The starting design is a nanobody modelled against the UPF0237 protein HMPREF0373_02512 from Bacillota, lying across the target's strands and reaching an adjacent loop and helix.

Target sequence: MRENTMEKTTDKTIITVVGKDTVGIIAKVCTYLASNSINVLDISQTIVQDFFNMMMIVDMSSSAKPFADCVKELEQLGEEIGVKIRCQREEIFDMMHRI

Starting nanobody: QVQLVESGGGSVQAGGSLRLSCVASGDTRFVFIMGWFRQAPGKEREGVAALMTVTGSTYYADSVKGRFTVSLDNAKNTVYLQMNSLKPEDTALYYCAALAISMEEEHLGELYLYWGQGTQVTVSA

The two are predicted to dock like this:
Amino acid sequence: MRENTMEKTTDKTIITVVGKDTVGIIAKVCTYLASNSINVLDISQTIVQDFFNMMMIVDMSSSAKPFADCVKELEQLGEEIGVKIRCQREEIFDMMHRI
Amino acid sequence: QVQLVESGGGSVQAGGSLRLSCVASGDTRFVFIMGWFRQAPGKEREGVAALMTVTGSTYYADSVKGRFTVSLDNAKNTVYLQMNSLKPEDTALYYCAALAISMEEEHLGELYLYWGQGTQVTVSA
């Protein structure tokens, strides 16, 4: 991972949402992100064996809250909806620095 | 539970072309990103190109834009890297990588990054 300041200002995060397919999952997650000034850069979603699977790439550089607070609140939102929401940064994600 | 096997590496003179292939096998249903990394001697591994498997969105390192193209054949679970206008600085061990979402109950939603064994690309002046 590069530790130079310029790469650190691009705060890209992968959000995964997995669980039983129910009405309103995307809307509720996106409403949370918009309310916290978190911009969605890409969304990939599919249904596999009746399970909802979504991966979002988001930009948290303008987030209204620290990363750790957003992680906790998104996890809590997941519990309310009945899905598992996780926030991660990965090596392959760092390669996609222009997101 | 994803296995990746690269092929297509070799030696070529500057200005030449090579096409790398990476066949994914196992439980590939939850692979959302596939891509290519490379590592030259004495350097850190760096990303080269990536593709989102559902949407087809592609991403490239600045050093390869306009010269390299990543593509996916979903029917064959194979990602390709077409490398044109090769330069000596492209010499490296090229790795295929796949990013999957875990469906296992204790790890639901966690991201797993799988790696191939690598294929050597050597570009002579």

Residues are numbered sequentially along each chain, not by an antibody scheme. CDR1 lies over target Val48, Asn53 and Met55, CDR2 meets target Asp42 and Ser44, and CDR3 runs along target Thr16, Arg86 and Gln88. Framework Phe37 rests on target Ile92 and Met95. All structures and binding changes here are computed predictions, not laboratory measurements.

## Candidate 1: positions 110 and 111

CDR3 receives tryptophan in place of Glu110, which forms a salt bridge with target Arg86, and lysine in place of Leu111, which contacts target Ile14, Thr16, Gln88 and Glu90. Predicted affinity is far lower. The pose shifts, Trp110 only grazes Arg86, and backbone hydrogen bonds to Arg86 and Gln88 disappear. Losing a charge pair and hydrophobic packing together probably loosens the loop.

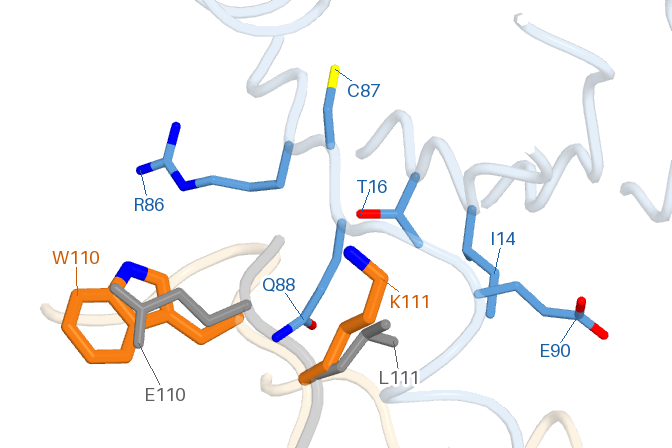
Tryptophan at 110 and lysine at 111 near target Thr16, Arg86 and Gln88, with old side chains gray, new ones orange and target residues blue. Throughout, dashed lines are the polar contacts of just the one model drawn; the discussion ignores those that don't recur across predictions.

## Candidate 2: position 32

CDR1 takes histidine in place of Phe32, which lies against target Ser44, Asn53 and Met55. This mutation is predicted to improve binding, and the candidate becomes the current lead. His32 still packs against Met55 and adds hydrogen bonds to Ser44 and Asn53. A ring with polar nitrogens seems to suit this partly polar patch, even though binder Thr55 and Ser57 lose contacts.

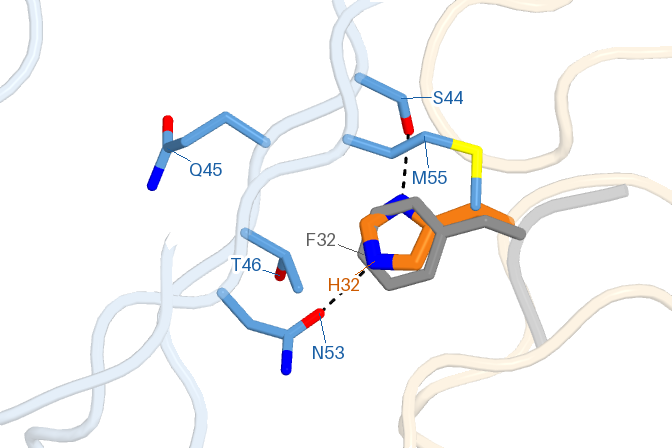
Histidine in place of Phe32, with target Ser44, Asn53 and Met55.

## Candidate 3: position 52

CDR2 has phenylalanine in place of Met52, which touches target Asp42 and Ser44. The score is essentially unchanged, so the current lead stays. Phe52 keeps both contacts and reaches target Ile57, suggesting that either hydrophobic side chain serves here.

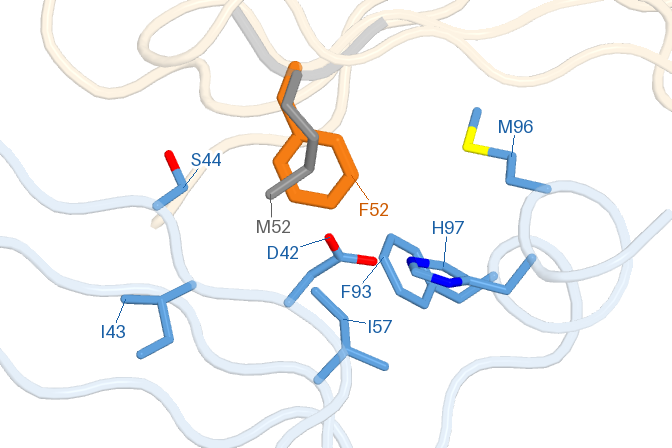
Phenylalanine in place of Met52, with target Asp42, Ser44 and Ile57.

## Candidate 4: positions 59 and 111

The mutations are valine in place of Tyr59, a CDR2 hydrogen-bond partner of target Asp42, and lysine in place of Leu111, which sits on target Ile14, Thr16 and Gln88. The candidate is greatly inferior by the score. In a shifted pose, Val59 meets target Ile92 and Phe93, while Lys111 forms a salt bridge with target Glu90. These gains apparently cannot replace the bond to Asp42 and the leucine's packing.

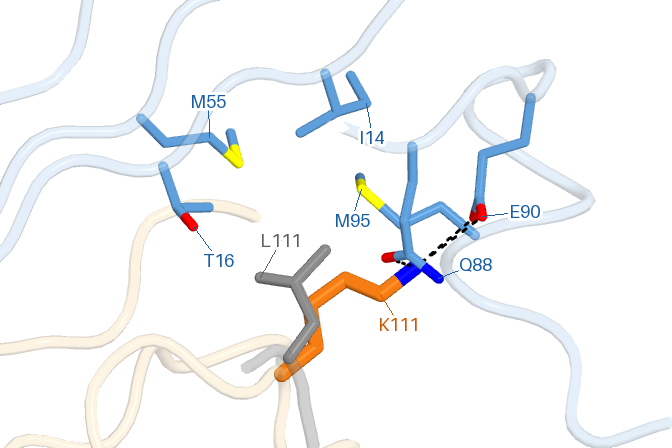
Lysine in place of Leu111, with target Ile14, Thr16, Gln88 and Glu90.

## Candidate 5: positions 59, 101 and 113

This candidate has asparagine in place of Tyr59 and, in CDR3, histidine in place of Ile101 and isoleucine in place of Leu113. The originals contact target Asp42, the Thr16, Asn53 and Met55 patch, and Ile92, respectively. Predicted affinity is much lower. Asn59, probably too short, finds no stable partner, His101 moves to target Val18, and Ile113 to target Met96. Binder His32 also loses target Ser44, and no single mutation can be blamed.

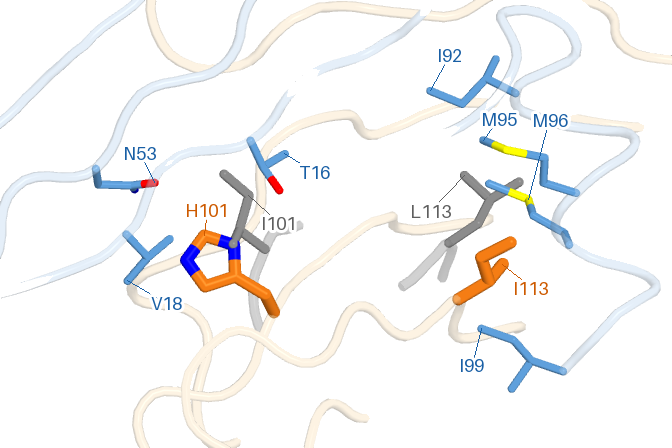
Histidine at 101 and isoleucine at 113, with target Thr16, Val18, Ile92 and Met96.

## Candidate 6: positions 52, 54 and 57

CDR2 receives phenylalanine in place of Met52, threonine in place of Val54 and arginine in place of Ser57. Met52 rests on target Asp42 and Ser44, while Val54 only brushes the Ser44 region and Ser57 hardly reaches Asp42. Predicted affinity is higher, and all three mutations enter the current lead. Thr54 hydrogen-bonds to Ser44, Arg57 forms a salt bridge with Asp42, and Phe52 reaches target Ile57. Since Phe52 alone was neutral, the new polar pairings are the likelier source of the gain.

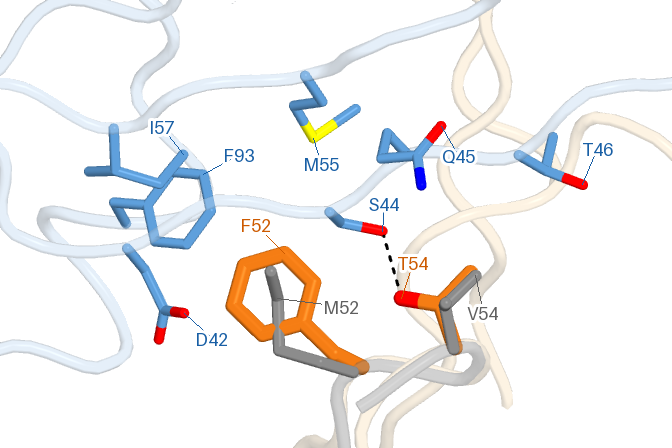
Phenylalanine at 52 and threonine at 54, with target Asp42, Ser44 and Ile57.

## Candidate 7: positions 29 and 113

Here there is tryptophan in place of Arg29, a CDR1 residue now skimming target Thr46 and Val48, and serine in place of Leu113, which lies on target Ile92. Predicted affinity is about the same, and neither mutation is kept. Trp29 settles on Val48. Ser113 largely releases Ile92, but binder Trp115 takes up that contact, perhaps compensating.

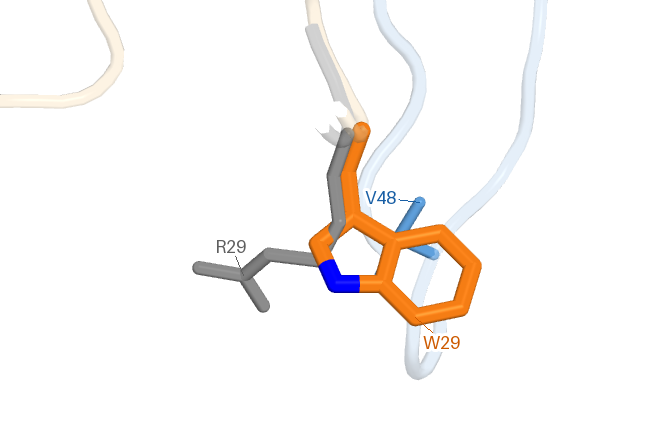
Tryptophan in place of Arg29, with target Val48.

## Candidate 8: positions 32 and 33

CDR1 takes methionine in place of His32, which hydrogen-bonds to target Ser44 and Asn53, and tyrosine in place of Ile33, which touches target Met55 and Phe93. The pair is predicted to impair binding severely. Met32 offers packing without either hydrogen bond, and Tyr33 retains only Phe93. Binder Leu99 also leaves Met55, so both polar and hydrophobic losses may contribute.

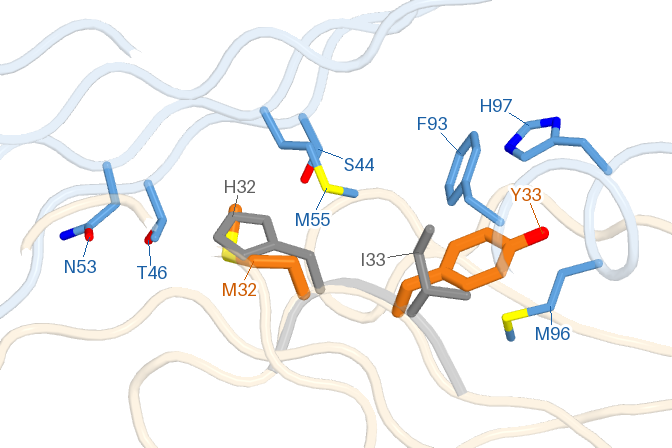
Methionine at 32 and tyrosine at 33, with target Ser44, Asn53, Met55 and Phe93.

## Candidate 9: positions 32, 103 and 108

Threonine in place of His32, the partner of target Ser44 and Asn53, accompanies phenylalanine in place of Met103 and glutamate in place of Leu108. In CDR3, Met103 touches target Val18 and Phe51, while Leu108 touches Val18 and Lys84 and bonds to Arg86 through its backbone. The score places this candidate far below the current lead. The pose moves, Thr32 keeps only target Met55, and Glu108 lacks the backbone bond. Phe103 adds a contact with Asn53, apparently too little to offset the missing hydrogen bonds.

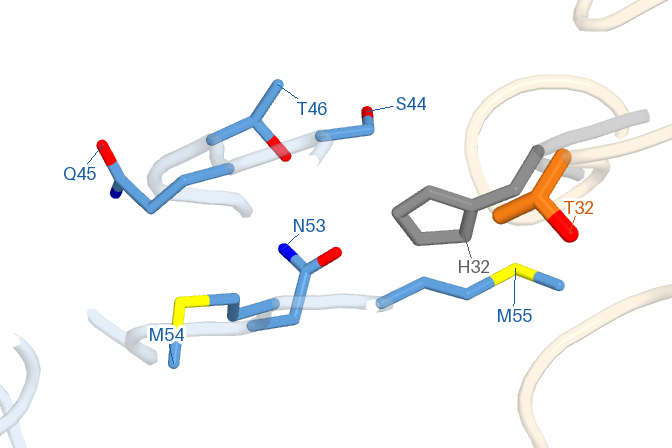
Threonine in place of His32, with target Ser44, Asn53 and Met55.

## Candidate 10: positions 54 and 99

The binder carries isoleucine in place of Thr54, which hydrogen-bonds to target Ser44, and tyrosine in place of Leu99, a CDR3 residue against target Met55 and Ile92. Predicted affinity is lower. Ile54 has no hydroxyl for Ser44 and leans on target Thr46. Tyr99 bonds to target Glu90 but leaves Met55, and binder Leu111 loses its packing on target Gln88. The new hydrogen bond seems not to repay these losses.

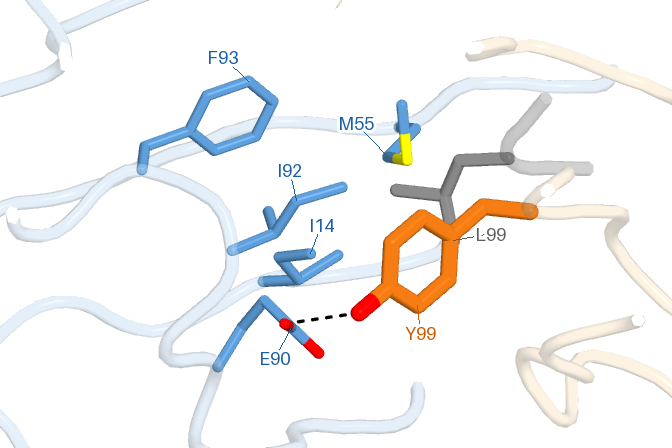
Tyrosine in place of Leu99, with target Met55, Glu90 and Ile92.

## Candidate 11: positions 108 and 111

CDR3 has arginine in place of Leu108 and phenylalanine in place of Leu111. The first leucine covers target Val18 and Lys84, and the second covers Ile14, Thr16 and Gln88. These mutations are predicted to impair binding heavily. The binder shifts, Arg108 keeps only Val18, Phe111 keeps only Gln88, and both positions lose their backbone hydrogen bonds. Larger side chains may prevent the loop from lying close to the strands.

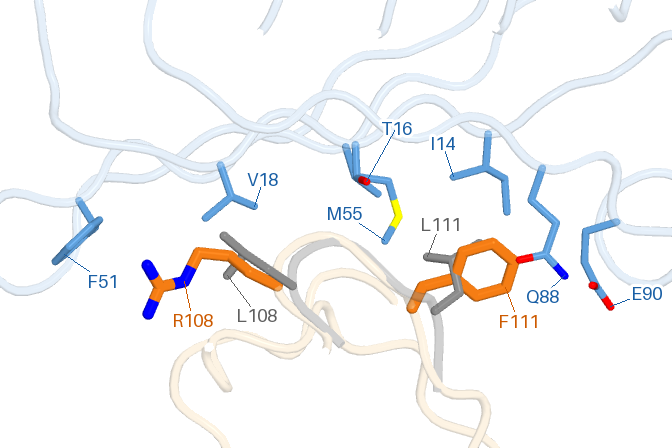
Arginine at 108 and phenylalanine at 111, with target Ile14, Thr16, Val18 and Gln88.

## Candidate 12: positions 32, 108 and 111

This candidate combines asparagine in place of His32 with proline in place of both Leu108 and Leu111. The histidine hydrogen-bonds to target Ser44 and Asn53, and the leucine backbones to target Arg86 and Gln88. It is far inferior by the score. The pose changes, both prolines make only glancing contact, and Asn32, although polar, retains just target Met55. Proline lacks a backbone NH and restricts the chain, which probably disrupts CDR3's fit.

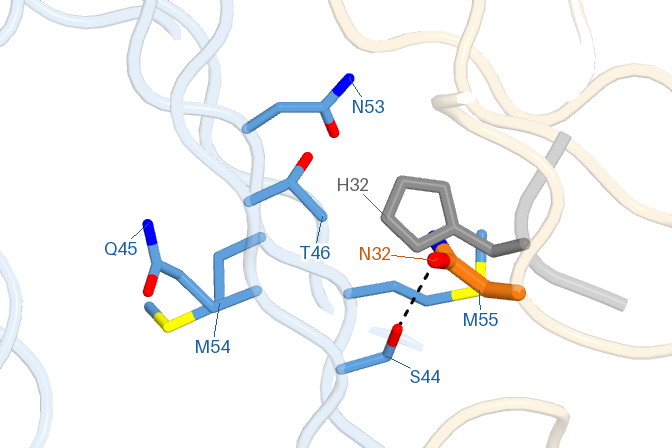
Asparagine in place of His32, with target Ser44, Asn53 and Met55.

## Candidate 13: positions 30 and 113

The mutations are leucine in place of Phe30, which touches target Val48 and Asn53 from CDR1, and serine in place of Leu113, which touches target Ile92. The candidate is superior by the score and becomes the current lead. Leu30 keeps only Val48 and Ser113 scarcely meets Ile92, but binder His32, Leu99 and Met103 gain target Met54, Glu90 and Val48, respectively, with Met103 leaving Val18. Smaller side chains may let their neighbours settle, though neither mutation is tested alone.

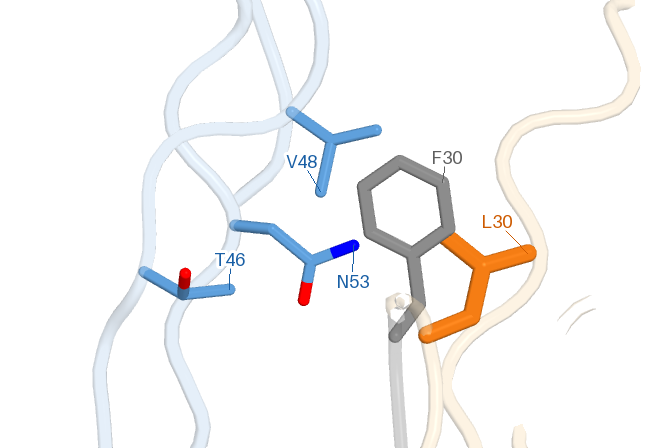
Leucine in place of Phe30, with target Val48 and Asn53.

## Candidate 14: positions 54 and 59

CDR2 receives histidine in place of Thr54, which bonds to target Ser44, and leucine in place of Tyr59, which bonds to target Asp42 and rests on Met96. Predicted affinity is lower. His54 touches Ser44 without a hydrogen bond, and Leu59 hardly reaches Met96. Removing two well-placed hydroxyls is the probable cost.

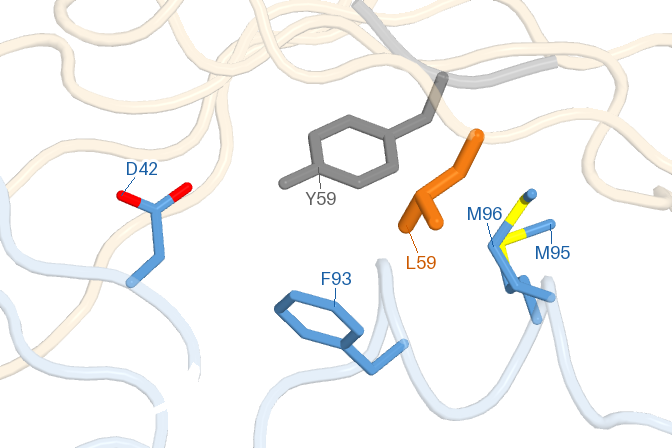
Leucine in place of Tyr59, with target Asp42 and Met96.

## Candidate 15: positions 99 and 101

CDR3 takes asparagine in place of Leu99, which contacts target Met55, Glu90 and Phe93, and leucine in place of Ile101, which contacts target Thr16, Asn53 and Met55. The pair is predicted to impair binding sharply. In an altered pose, Asn99 keeps only Met55, while Leu101 trades Met55 for target Val18 and Met54. A polar amide probably suits the largely hydrophobic site at 99 poorly, although the change in branching at 101 may also matter.

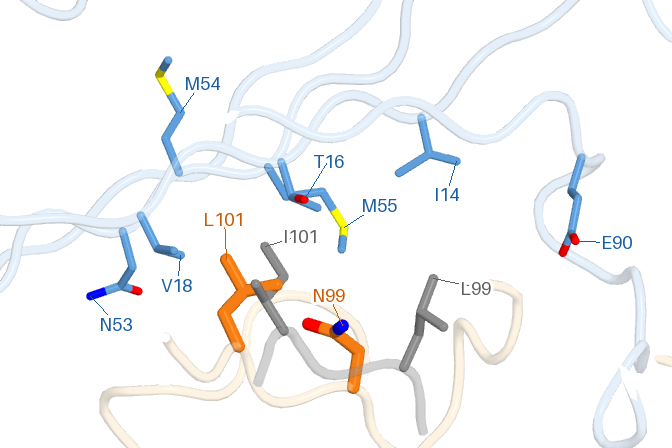
Asparagine at 99 and leucine at 101, with target Thr16, Val18, Met55 and Glu90.

## Candidate 16: position 57

The sole mutation is leucine in place of Arg57, the salt-bridge partner of target Asp42. The candidate is inferior by the score. Leu57 still touches Asp42 but cannot pair with its charge, which suggests that the salt bridge matters more than contact alone.

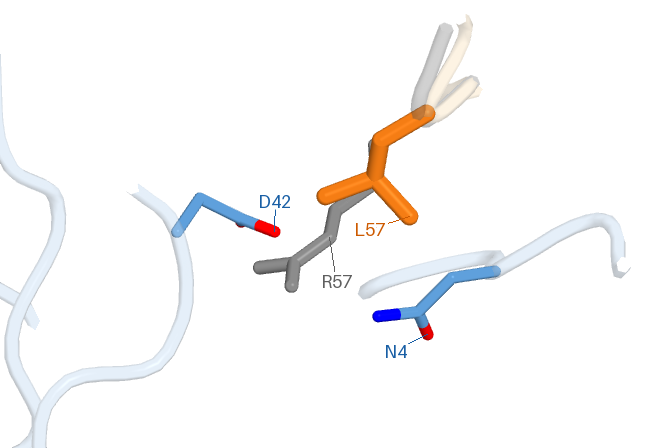
Leucine in place of Arg57 near target Asp42, with the old binder overlaid on the new pose.

## Candidate 17: positions 97 and 108

CDR3 carries tryptophan in place of Ala97, which grazes target Phe93, and aspartate in place of Leu108, which covers target Val18 and Lys84 and bonds to Arg86 through its backbone. Predicted affinity is much lower. Trp97 reaches target Met96, but binder Phe37, Tyr59 and Leu99 each lose a contact, possibly through crowding. Asp108 loses the backbone bond and, like glutamate earlier, forms no salt bridge with Lys84.

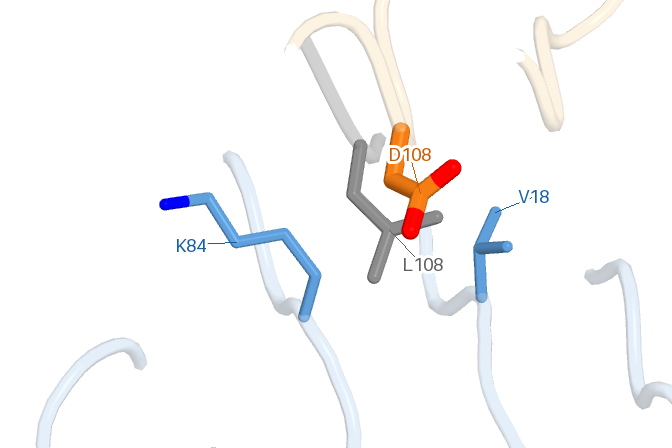
Aspartate in place of Leu108, with target Val18 and Lys84.

## The final design

Candidate 13 is the best overall, with a confidently modelled interface and far higher predicted affinity than the start. It carries the mutations to Leu30, His32, Phe52, Thr54, Arg57 and Ser113.

Final nanobody: QVQLVESGGGSVQAGGSLRLSCVASGDTRLVHIMGWFRQAPGKEREGVAALFTTTGRTYYADSVKGRFTVSLDNAKNTVYLQMNSLKPEDTALYYCAALAISMEEEHLGELYSYWGQGTQVTVSA

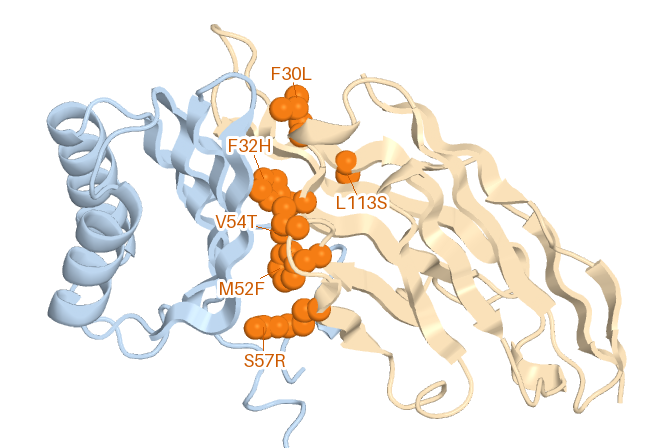
The final complex, with the target pale blue, the binder pale orange and side chains that differ from the start as orange spheres.

## What the target favors

The predictions favor specific polar partners for target Asp42, Ser44 and Asn53. These are histidine at binder position 32, threonine at 54, arginine at 57 and tyrosine at 59. Single mutations support His32 and Arg57, while the evidence for the other two comes from combinations.

Around target Met55 and Phe93, the predictions favor aliphatic side chains, namely binder Ile33, Leu99 and Ile101. Binder Leu108 and Leu111, with Gly109 and Glu110 between them, hold CDR3 against target Thr16, Arg86 and Gln88 through packing, backbone hydrogen bonds and a salt bridge. Position 52 accepts methionine or phenylalanine, and positions 29, 30 and 113 also appear tolerant.

The changes to avoid are those that strip hydrogen bonds or charge pairs from the Asp42 and Ser44 region, or put charge, bulk or proline in place of Leu108 or Leu111. Every candidate altering either leucine has far lower predicted affinity, although each also carries another mutation.